# Side-chain replacements in a nanobody directed at a KTSC domain

An exposed β-strand poses a double chemical problem: its backbone needs precisely aligned hydrogen-bond partners, while its nonpolar side chains need cover from water. The site studied here, on a KTSC domain-containing protein from Sphingobacteriaceae, centred on such a strand, rich in valine and isoleucine and flanked by polar residues.

Target sequence: MLKEATITLRGKTTTIKYIVVGVDKIDHAIVTWENGERTTFYKGLYGVKNRWETKDMPADLIDLLSEIFEKETPVQMDVDIYG

Starting nanobody sequence: QVQLVESGGGLVQAGGSLRLSCAVSGRTFSINATGWFRQAPGKEREFVAGILSVLGSTYVADSAKGRFTISRDNAKNSVYLQMDSLKPEDTALYYCAADAQDGGYIRFSSDYDYYWGQGTQVTVSS

Co-folded model of the target and the binder:
């Protein structure tokens, strides 16, 4: 089931649909924007724990989305036995 | 409750193909993802391929990339694993698994608490 979130950034409010997926040791989030485009964010892509990133996204958006995605993941579930 | 029944296993020569089927019944509306896992004798069960119910995104383990394709037929409540270019190391008991957790997190991991099928044997001869 896709989750929905309403985010406000720089005075603009938008609704996203998203899902968080874990494959082996790699967690990622797939976001569908209001215009139907999809973006995939990877947990720890650049080595920062609990930070969900992709190329060329503003840091404030990354911080906001990372908080949303972290709420969906189990605590300590990115250890090696995870996959 | 969710029930899964695998079929399509058998004996095949190396280089051959098989198509595994997973018939899913029960509360199928609650399924967020379906996956295939396999276990060879003396080895731990490992992830092979998975598919998300809503988005249809697919994931394939590195050992099977380019050879295996997962698909879903929602009208038949079935998930399929097309296995091409089979190798002897693909010999294993193949399990279908369904994630029906009520949350925004889907995990493809052998130790996750899925609904599991009974398994179907695939044997690839040299």

All structures were modelled, and every effect on binding is a prediction rather than a measurement. Numbering is sequential along each chain and follows no antibody scheme. Each round modified the template, meaning the best design up to that point.

Initially, the nanobody's CDR3 loop formed backbone hydrogen bonds through Gly104, Ile106 and Phe108 with target Val20, Gly22 and Asp24. Its CDR2 loop covered target Leu2, Val21, Val23, His28 and Ile30.

## Round 1: p.Gly103Thr

The replacement p.Gly103Thr left predicted binding essentially unchanged, and the template was kept. Neither glycine nor threonine made steady target contact from this CDR3 position. The neighbouring Gly104 lost its backbone hydrogen bond to target Glu72, at no evident net cost.

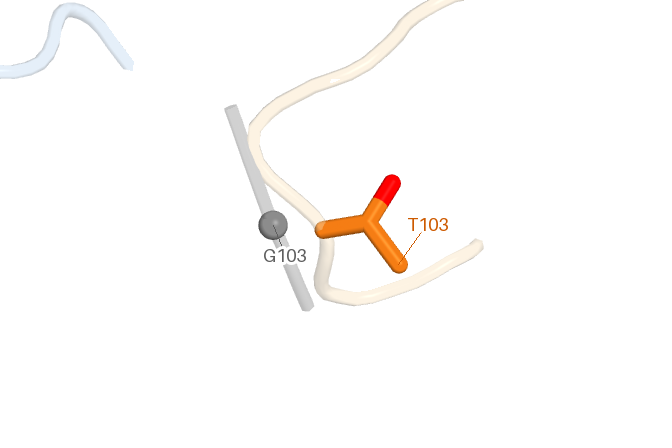
Close-up of p.Gly103Thr, with the old side chain gray and the new one orange; target residues, blue where shown, are too distant to appear. Dashes in these pictures mark polar contacts in a single prediction; only those that persist from model to model count as bonds in the text.

## Round 2: p.Phe108Tyr

With p.Phe108Tyr, predicted binding was weaker. In CDR3, Phe108 had rested against target Val21 and paired its backbone with target Gly22 and Asp24. The variant could not be placed reliably on the target. Tyrosine adds only a hydroxyl, which may have been costly to bury beside a nonpolar surface.

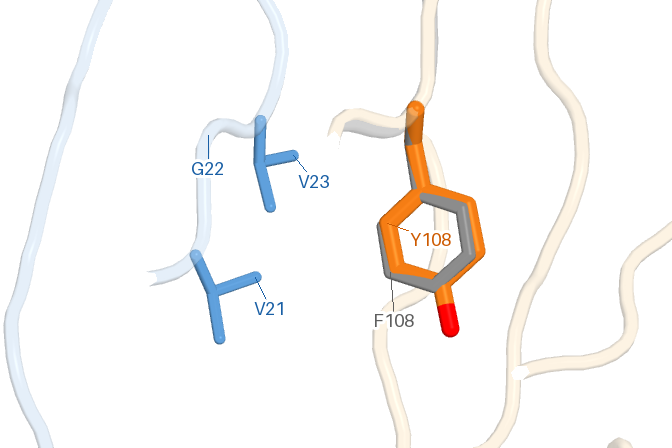
The p.Phe108Tyr site with target Val21, Gly22 and Val23.

## Round 3: p.Tyr105Leu/p.Ile106Phe/p.Arg107Tyr

The CDR3 combination p.Tyr105Leu/p.Ile106Phe/p.Arg107Tyr was predicted to diminish binding greatly. Tyr105 had spanned target Val20 to Gly22, Thr73 and Pro74, and hydrogen-bonded to target Asp27. Ile106 had contacted target Ile19 and paired with the strand backbone, whereas Arg107 only grazed target Gly22. No dependable binding geometry emerged. Removing one ring and adding two nearby may have disturbed strand pairing, but the individual effects were not separated.

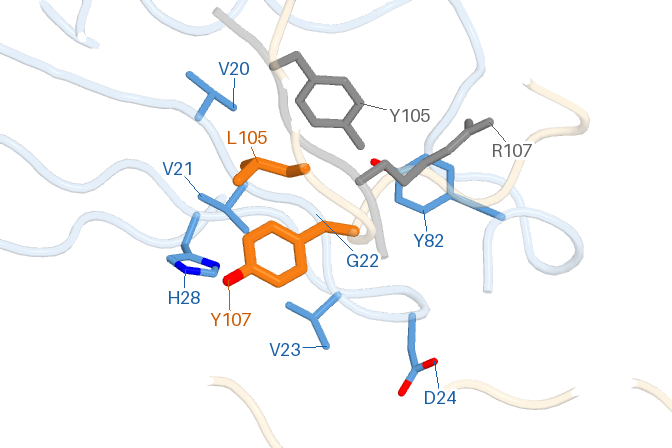
Replacements p.Tyr105Leu/p.Arg107Tyr overlaid on the template's pose, with target residues including Val20 to Asp24 and His28.

## Round 4: p.Ser57Met

The predicted effect of p.Ser57Met was neutral, so it was not adopted. Ser57 in CDR2 had lightly touched target Ile30 and Arg38, and the longer methionine settled against that isoleucine. The added nonpolar contact brought no discernible advantage.

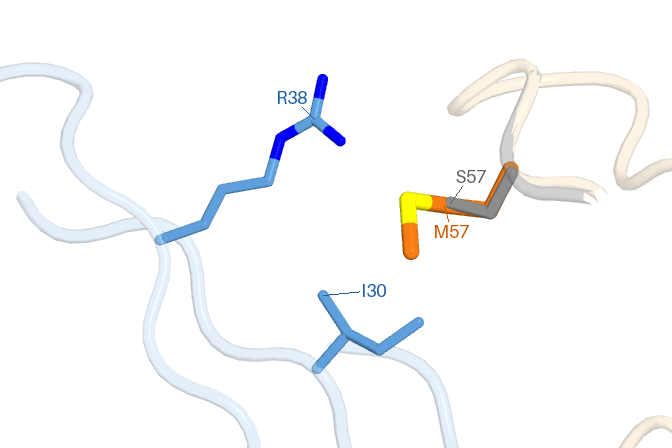
The p.Ser57Met site with target Ile30 and Arg38.

## Round 5: p.Gly104Val/p.Ile106Val/p.Ser109Met

The p.Gly104Val/p.Ile106Val/p.Ser109Met variant was a poorer predicted binder. Within CDR3, the Gly104 backbone had bonded to target Val20 and Glu72, Ile106 had paired with target Val20 and Gly22, and Ser109 had lacked a steady partner. The variant's position was uncertain. Glycine permits backbone angles that valine resists, so strain at 104 was one possible cause, although it was not tested alone.

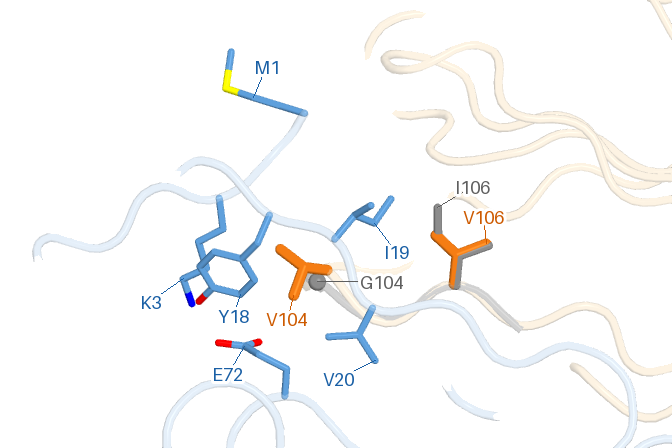
Replacements p.Gly104Val/p.Ile106Val with target residues including Ile19, Val20 and Glu72.

## Round 6: p.Leu52Met

On its own, p.Leu52Met had a negative predicted effect. Leu52 in CDR2 had lain against target Val21, and the methionine variant yielded no trustworthy arrangement. Since both residues are nonpolar, shape probably mattered: a branched side chain may fit here better than a longer, flexible one.

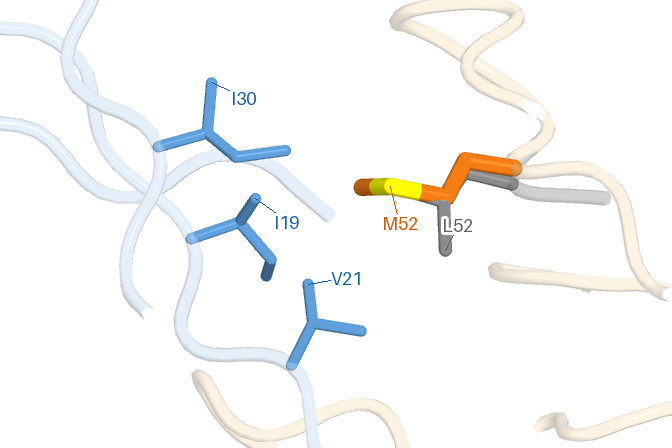
The p.Leu52Met site with target Ile19, Val21 and Ile30.

## Round 7: p.Ser57Pro/p.Tyr59Leu/p.Ile106Gln

Predicted binding was much weaker after p.Ser57Pro/p.Tyr59Leu/p.Ile106Gln. Tyr59 in CDR2 had covered target Val21, Val23 and His28 and hydrogen-bonded to the histidine. The new contacts could not be established, but each replacement carried a plausible cost. Leucine lacked the ring and hydroxyl, proline constrained the backbone at the lightly engaged position 57, and glutamine put a polar group where Ile106 had met target Ile19.

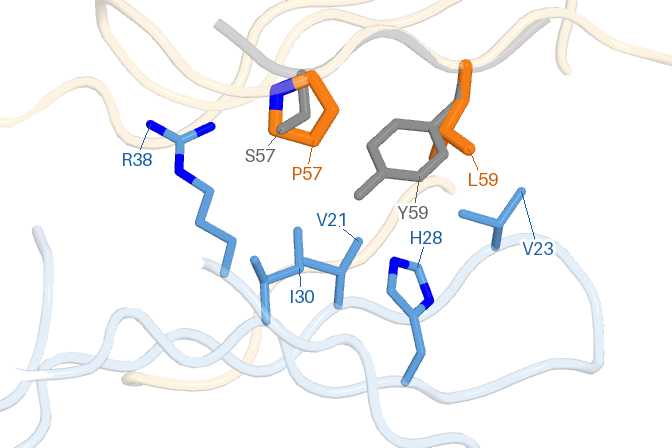
Replacements p.Ser57Pro/p.Tyr59Leu laid onto the template's pose, with target Val21, Val23, His28, Ile30 and Arg38.

## Round 8: p.Asn32Leu/p.Tyr59Thr/p.Asp111Thr

The design carrying p.Asn32Leu/p.Tyr59Thr/p.Asp111Thr was expected to be a far weaker binder. Asn32 in CDR1 had hydrogen-bonded to the backbone of target Met1, which a leucine side chain cannot do. Threonine was probably too short to replace the Tyr59 ring over target Val21, Val23 and His28, while Asp111 in CDR3 had no steady contact to lose. Without a credible model of the complex, these explanations remained tentative.

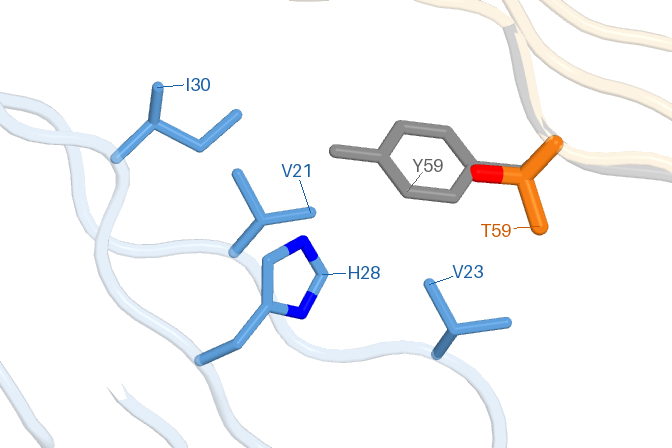
Replacement p.Tyr59Thr superimposed on the template's pose, with target Val21, Val23, His28 and Ile30.

## Round 9: p.Leu55Tyr/p.Tyr59Lys/p.Gly103Thr

Together, p.Leu55Tyr/p.Tyr59Lys/p.Gly103Thr had a strongly negative predicted effect. Leu55 had fitted against target Leu2 and Ile30, where tyrosine may have been too bulky, and lysine brought a charge to where Tyr59 had covered the target valines. The variant's orientation was unresolved. Because p.Gly103Thr alone had been neutral, the two CDR2 replacements were the likelier causes.

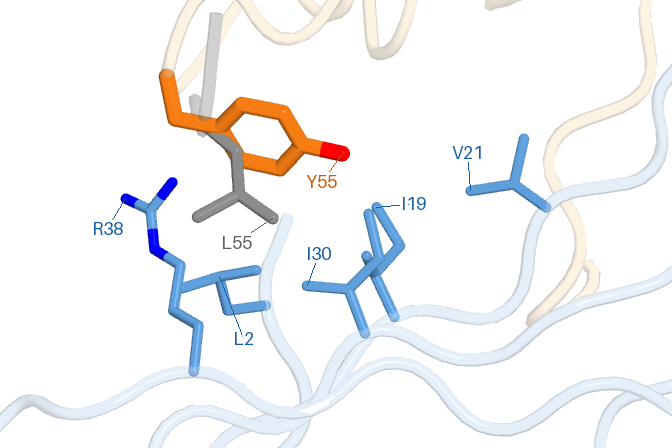
Replacement p.Leu55Tyr overlaid on the template's pose, with target Leu2, Ile19, Val21, Ile30 and Arg38.

## Round 10: p.Leu52Ile/p.Val54Asp/p.Ile106Val

The combination p.Leu52Ile/p.Val54Asp/p.Ile106Val was predicted to boost binding and became the template. In CDR2, Ile52 preserved the contact with target Val21, while Asp54 gave up valine's packing against target Leu2 and merely brushed target Met1. In CDR3, Val106 kept the backbone bonds to target Val20 and Gly22 and touched target Val21 as well as Ile19.

Elsewhere, the Leu55 backbone gained a hydrogen bond to target Arg38, and Arg107 closed onto target Gly22. Phe47 lost contact with target Val23, as did Tyr105 with target Asp27. The β-branched residues at 52 and 106 may have seated the loops more snugly, but no single replacement could be credited. The presence of p.Ile106Val here suggested that its companions were responsible for the result in round 5.

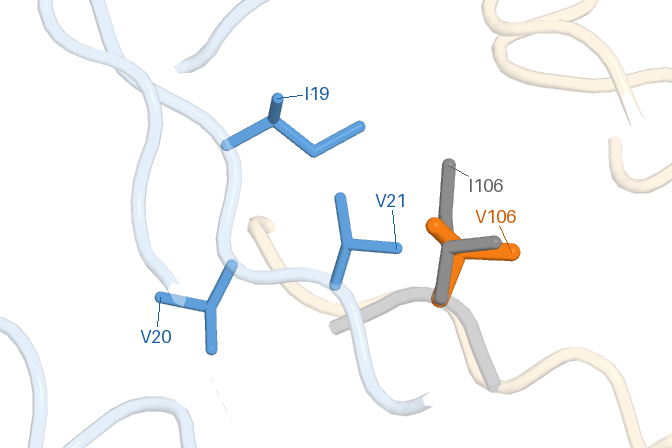
The p.Ile106Val site with target Ile19, Val20 and Val21.

## Round 11: p.Ile52Ala/p.Asp54Tyr/p.Phe108Tyr

Against the new template, p.Ile52Ala/p.Asp54Tyr/p.Phe108Tyr gave a much poorer predicted binder. Ile52 and Phe108 had both covered target Val21, with Phe108 also reaching target Val23, while Asp54 had been peripheral. No reliable placement was found. Alanine may have left a gap, compounding a tyrosine at 108 that had already been unfavourable alone.

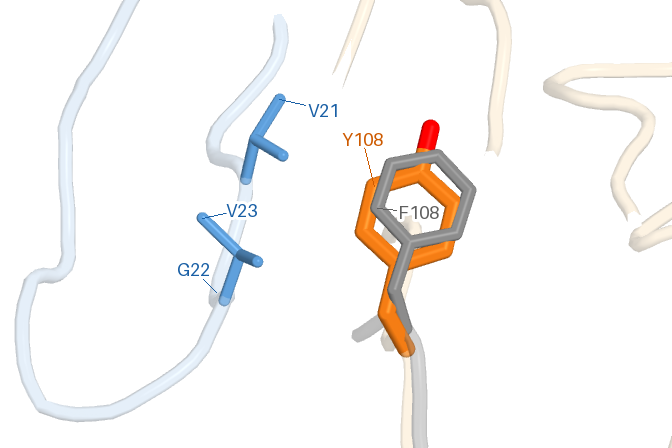
Replacement p.Phe108Tyr laid onto the template's pose, with target Val21, Gly22 and Val23.

## Round 12: p.Ser57Gly/p.Tyr59Lys/p.Val106Ile

Introducing p.Ser57Gly/p.Tyr59Lys/p.Val106Ile was predicted to diminish binding sharply. Ser57 had only skimmed target Ile30, and position 106 reverted to a residue that had previously supported strand pairing. Suspicion therefore fell mainly on the loss of the Tyr59 ring and its bond to target His28, although the replacements were not separated and the variant's contacts were uncertain.

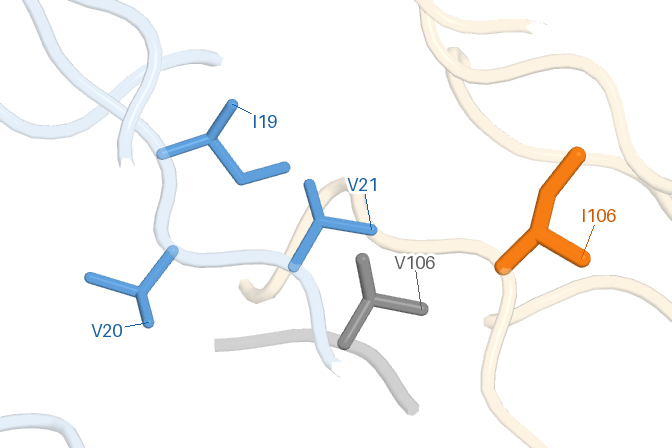
Replacement p.Val106Ile superimposed on the template's pose, with target Ile19, Val20 and Val21.

## Round 13: p.Gly103Thr

On the current template, p.Gly103Thr made no appreciable difference to predicted binding and was not retained. Glycine and threonine alike made only glancing contact with target Lys3 and Glu72, consistent with a position at the rim of the interface.

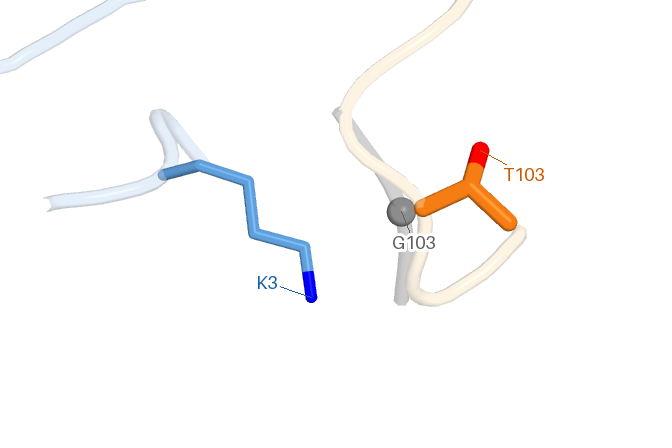
The p.Gly103Thr site with target Lys3.

## Round 14: p.Tyr59Phe/p.Gly104Trp/p.Tyr105Leu

For p.Tyr59Phe/p.Gly104Trp/p.Tyr105Leu, predicted binding was far weaker. Phenylalanine lacked the hydroxyl available for bonding to target His28. Tryptophan added bulk where Gly104 had approached target Val20 and Glu72, and leucine replaced a ring that had lain against target Val20, Thr73 and Pro74. Any of these could have contributed, and the modelled complex was too uncertain to distinguish among them.

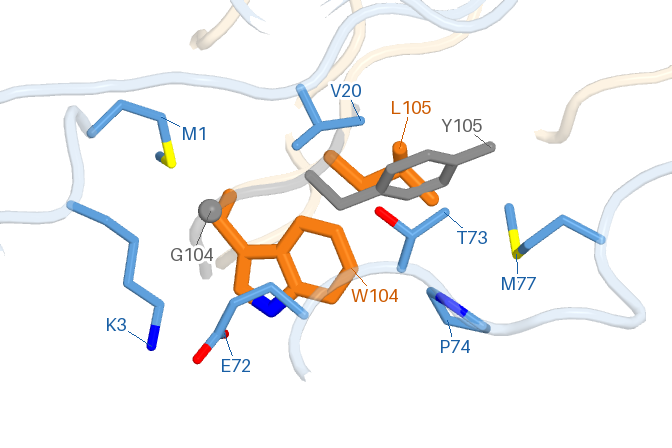
Replacements p.Gly104Trp/p.Tyr105Leu with target residues including Val20, Glu72, Thr73 and Pro74.

## Round 15: p.Tyr114Trp

The p.Tyr114Trp variant was expected to be a stronger binder and was carried forward as the template. Neither residue at this CDR3 position touched the target steadily, although Asn32 in CDR1 gained packing against target Ile19. Direct contacts did not explain the gain; the larger ring may have helped support the binding loops from within the nanobody.

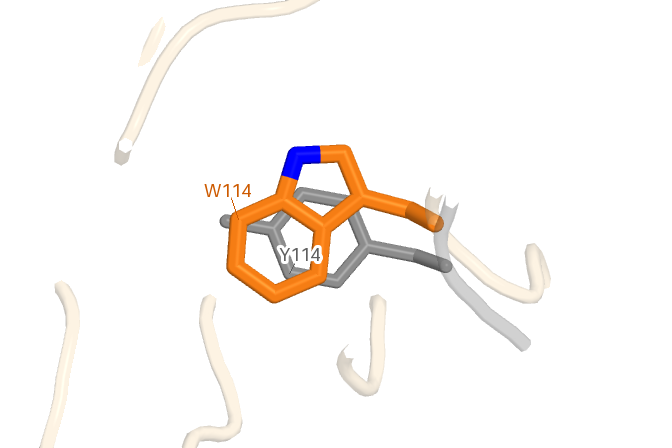
The p.Tyr114Trp site, with no target residue near enough to be drawn.

## Round 16: p.Ser57Ile

Predicted binding stayed about level with p.Ser57Ile, and serine was kept. Isoleucine turned a faint CDR2 contact with target Ile30 into direct packing. As with methionine, extra nonpolar surface here appeared to offer little.

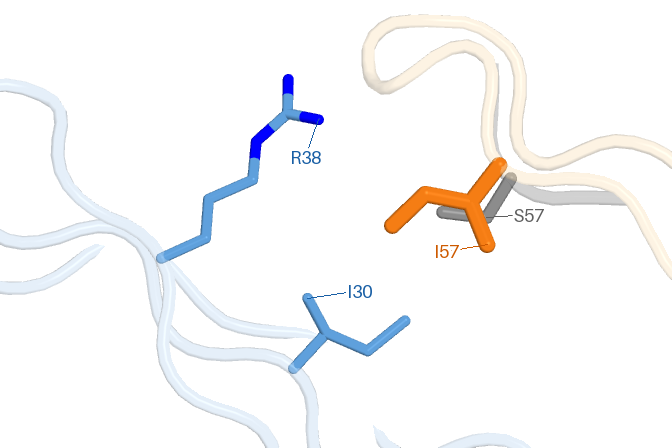
The p.Ser57Ile site with target Ile30 and Arg38.

## Round 17: p.Phe108His

The single replacement p.Phe108His produced a far poorer predicted binder. Phe108 had covered target Val21 and Val23 while its backbone paired with target Gly22. The histidine variant had no well-defined position on the target. Its smaller, polar ring probably suited the valines poorly, which, together with the tyrosine result, suggested that aromaticity alone was insufficient.

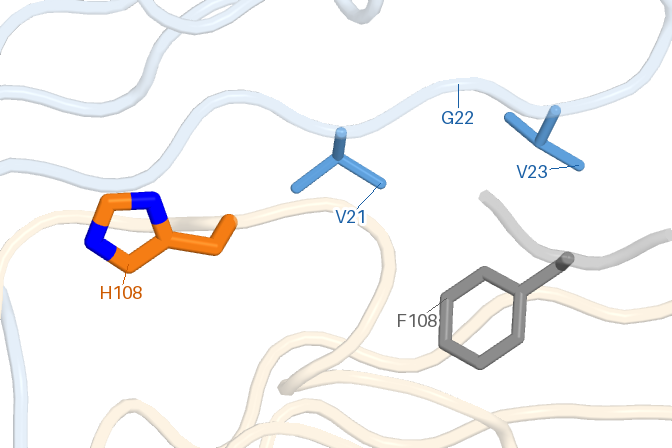
Replacement p.Phe108His overlaid on the template's pose, with target Val21, Gly22 and Val23.

## The resulting design

The best design was the template from round 15, carrying p.Leu52Ile/p.Val54Asp/p.Ile106Val/p.Tyr114Trp.

Final sequence: QVQLVESGGGLVQAGGSLRLSCAVSGRTFSINATGWFRQAPGKEREFVAGIISDLGSTYVADSAKGRFTISRDNAKNSVYLQMDSLKPEDTALYYCAADAQDGGYVRFSSDYDWYWGQGTQVTVSS

It was expected to be a much stronger binder than the starting nanobody, and its interface was modelled with moderate confidence. In the final model, framework Phe47 again contacted target Val23, while framework Asp62 lay near target Asp24, a possible repulsion that went untested.

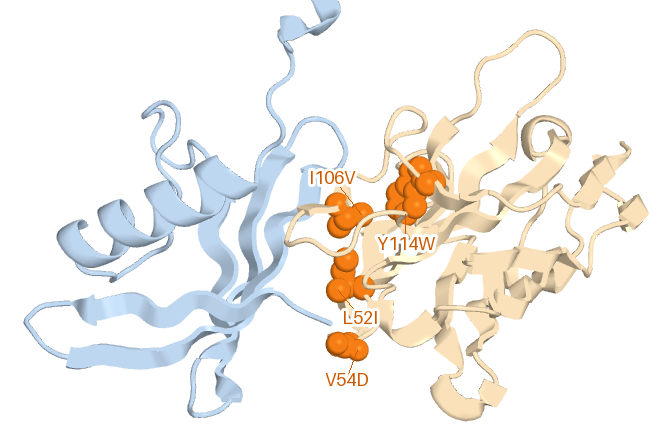
The whole final complex, with the target pale blue, the nanobody pale orange and side chains that differ from the start as orange spheres.

## What this target wants from a binder

The predictions favoured backbone pairing with target Val20 and Gly22 through binder positions 104, 106 and 108, combined with close-fitting nonpolar cover for target Ile19, Val21 and Val23. In CDR3, the preferred set was glycine at 104, tyrosine at 105, a compact branched residue at 106 and phenylalanine at 108. In CDR2, it was branched aliphatic residues at 52 and 55, with tyrosine at 59 bonding to target His28. Support for positions 55, 59 and 104 to 106 came from contacts and combined replacements, so their individual requirements were less certain. Tryptophan was favoured at 114, apparently indirectly, whereas larger side chains at 57 or 103 brought no gain.

The predictions argued most directly against a polar ring at binder position 108 and methionine at 52. They also disfavoured every combination that enlarged Gly104 or removed Tyr59 or Tyr105 from the binder.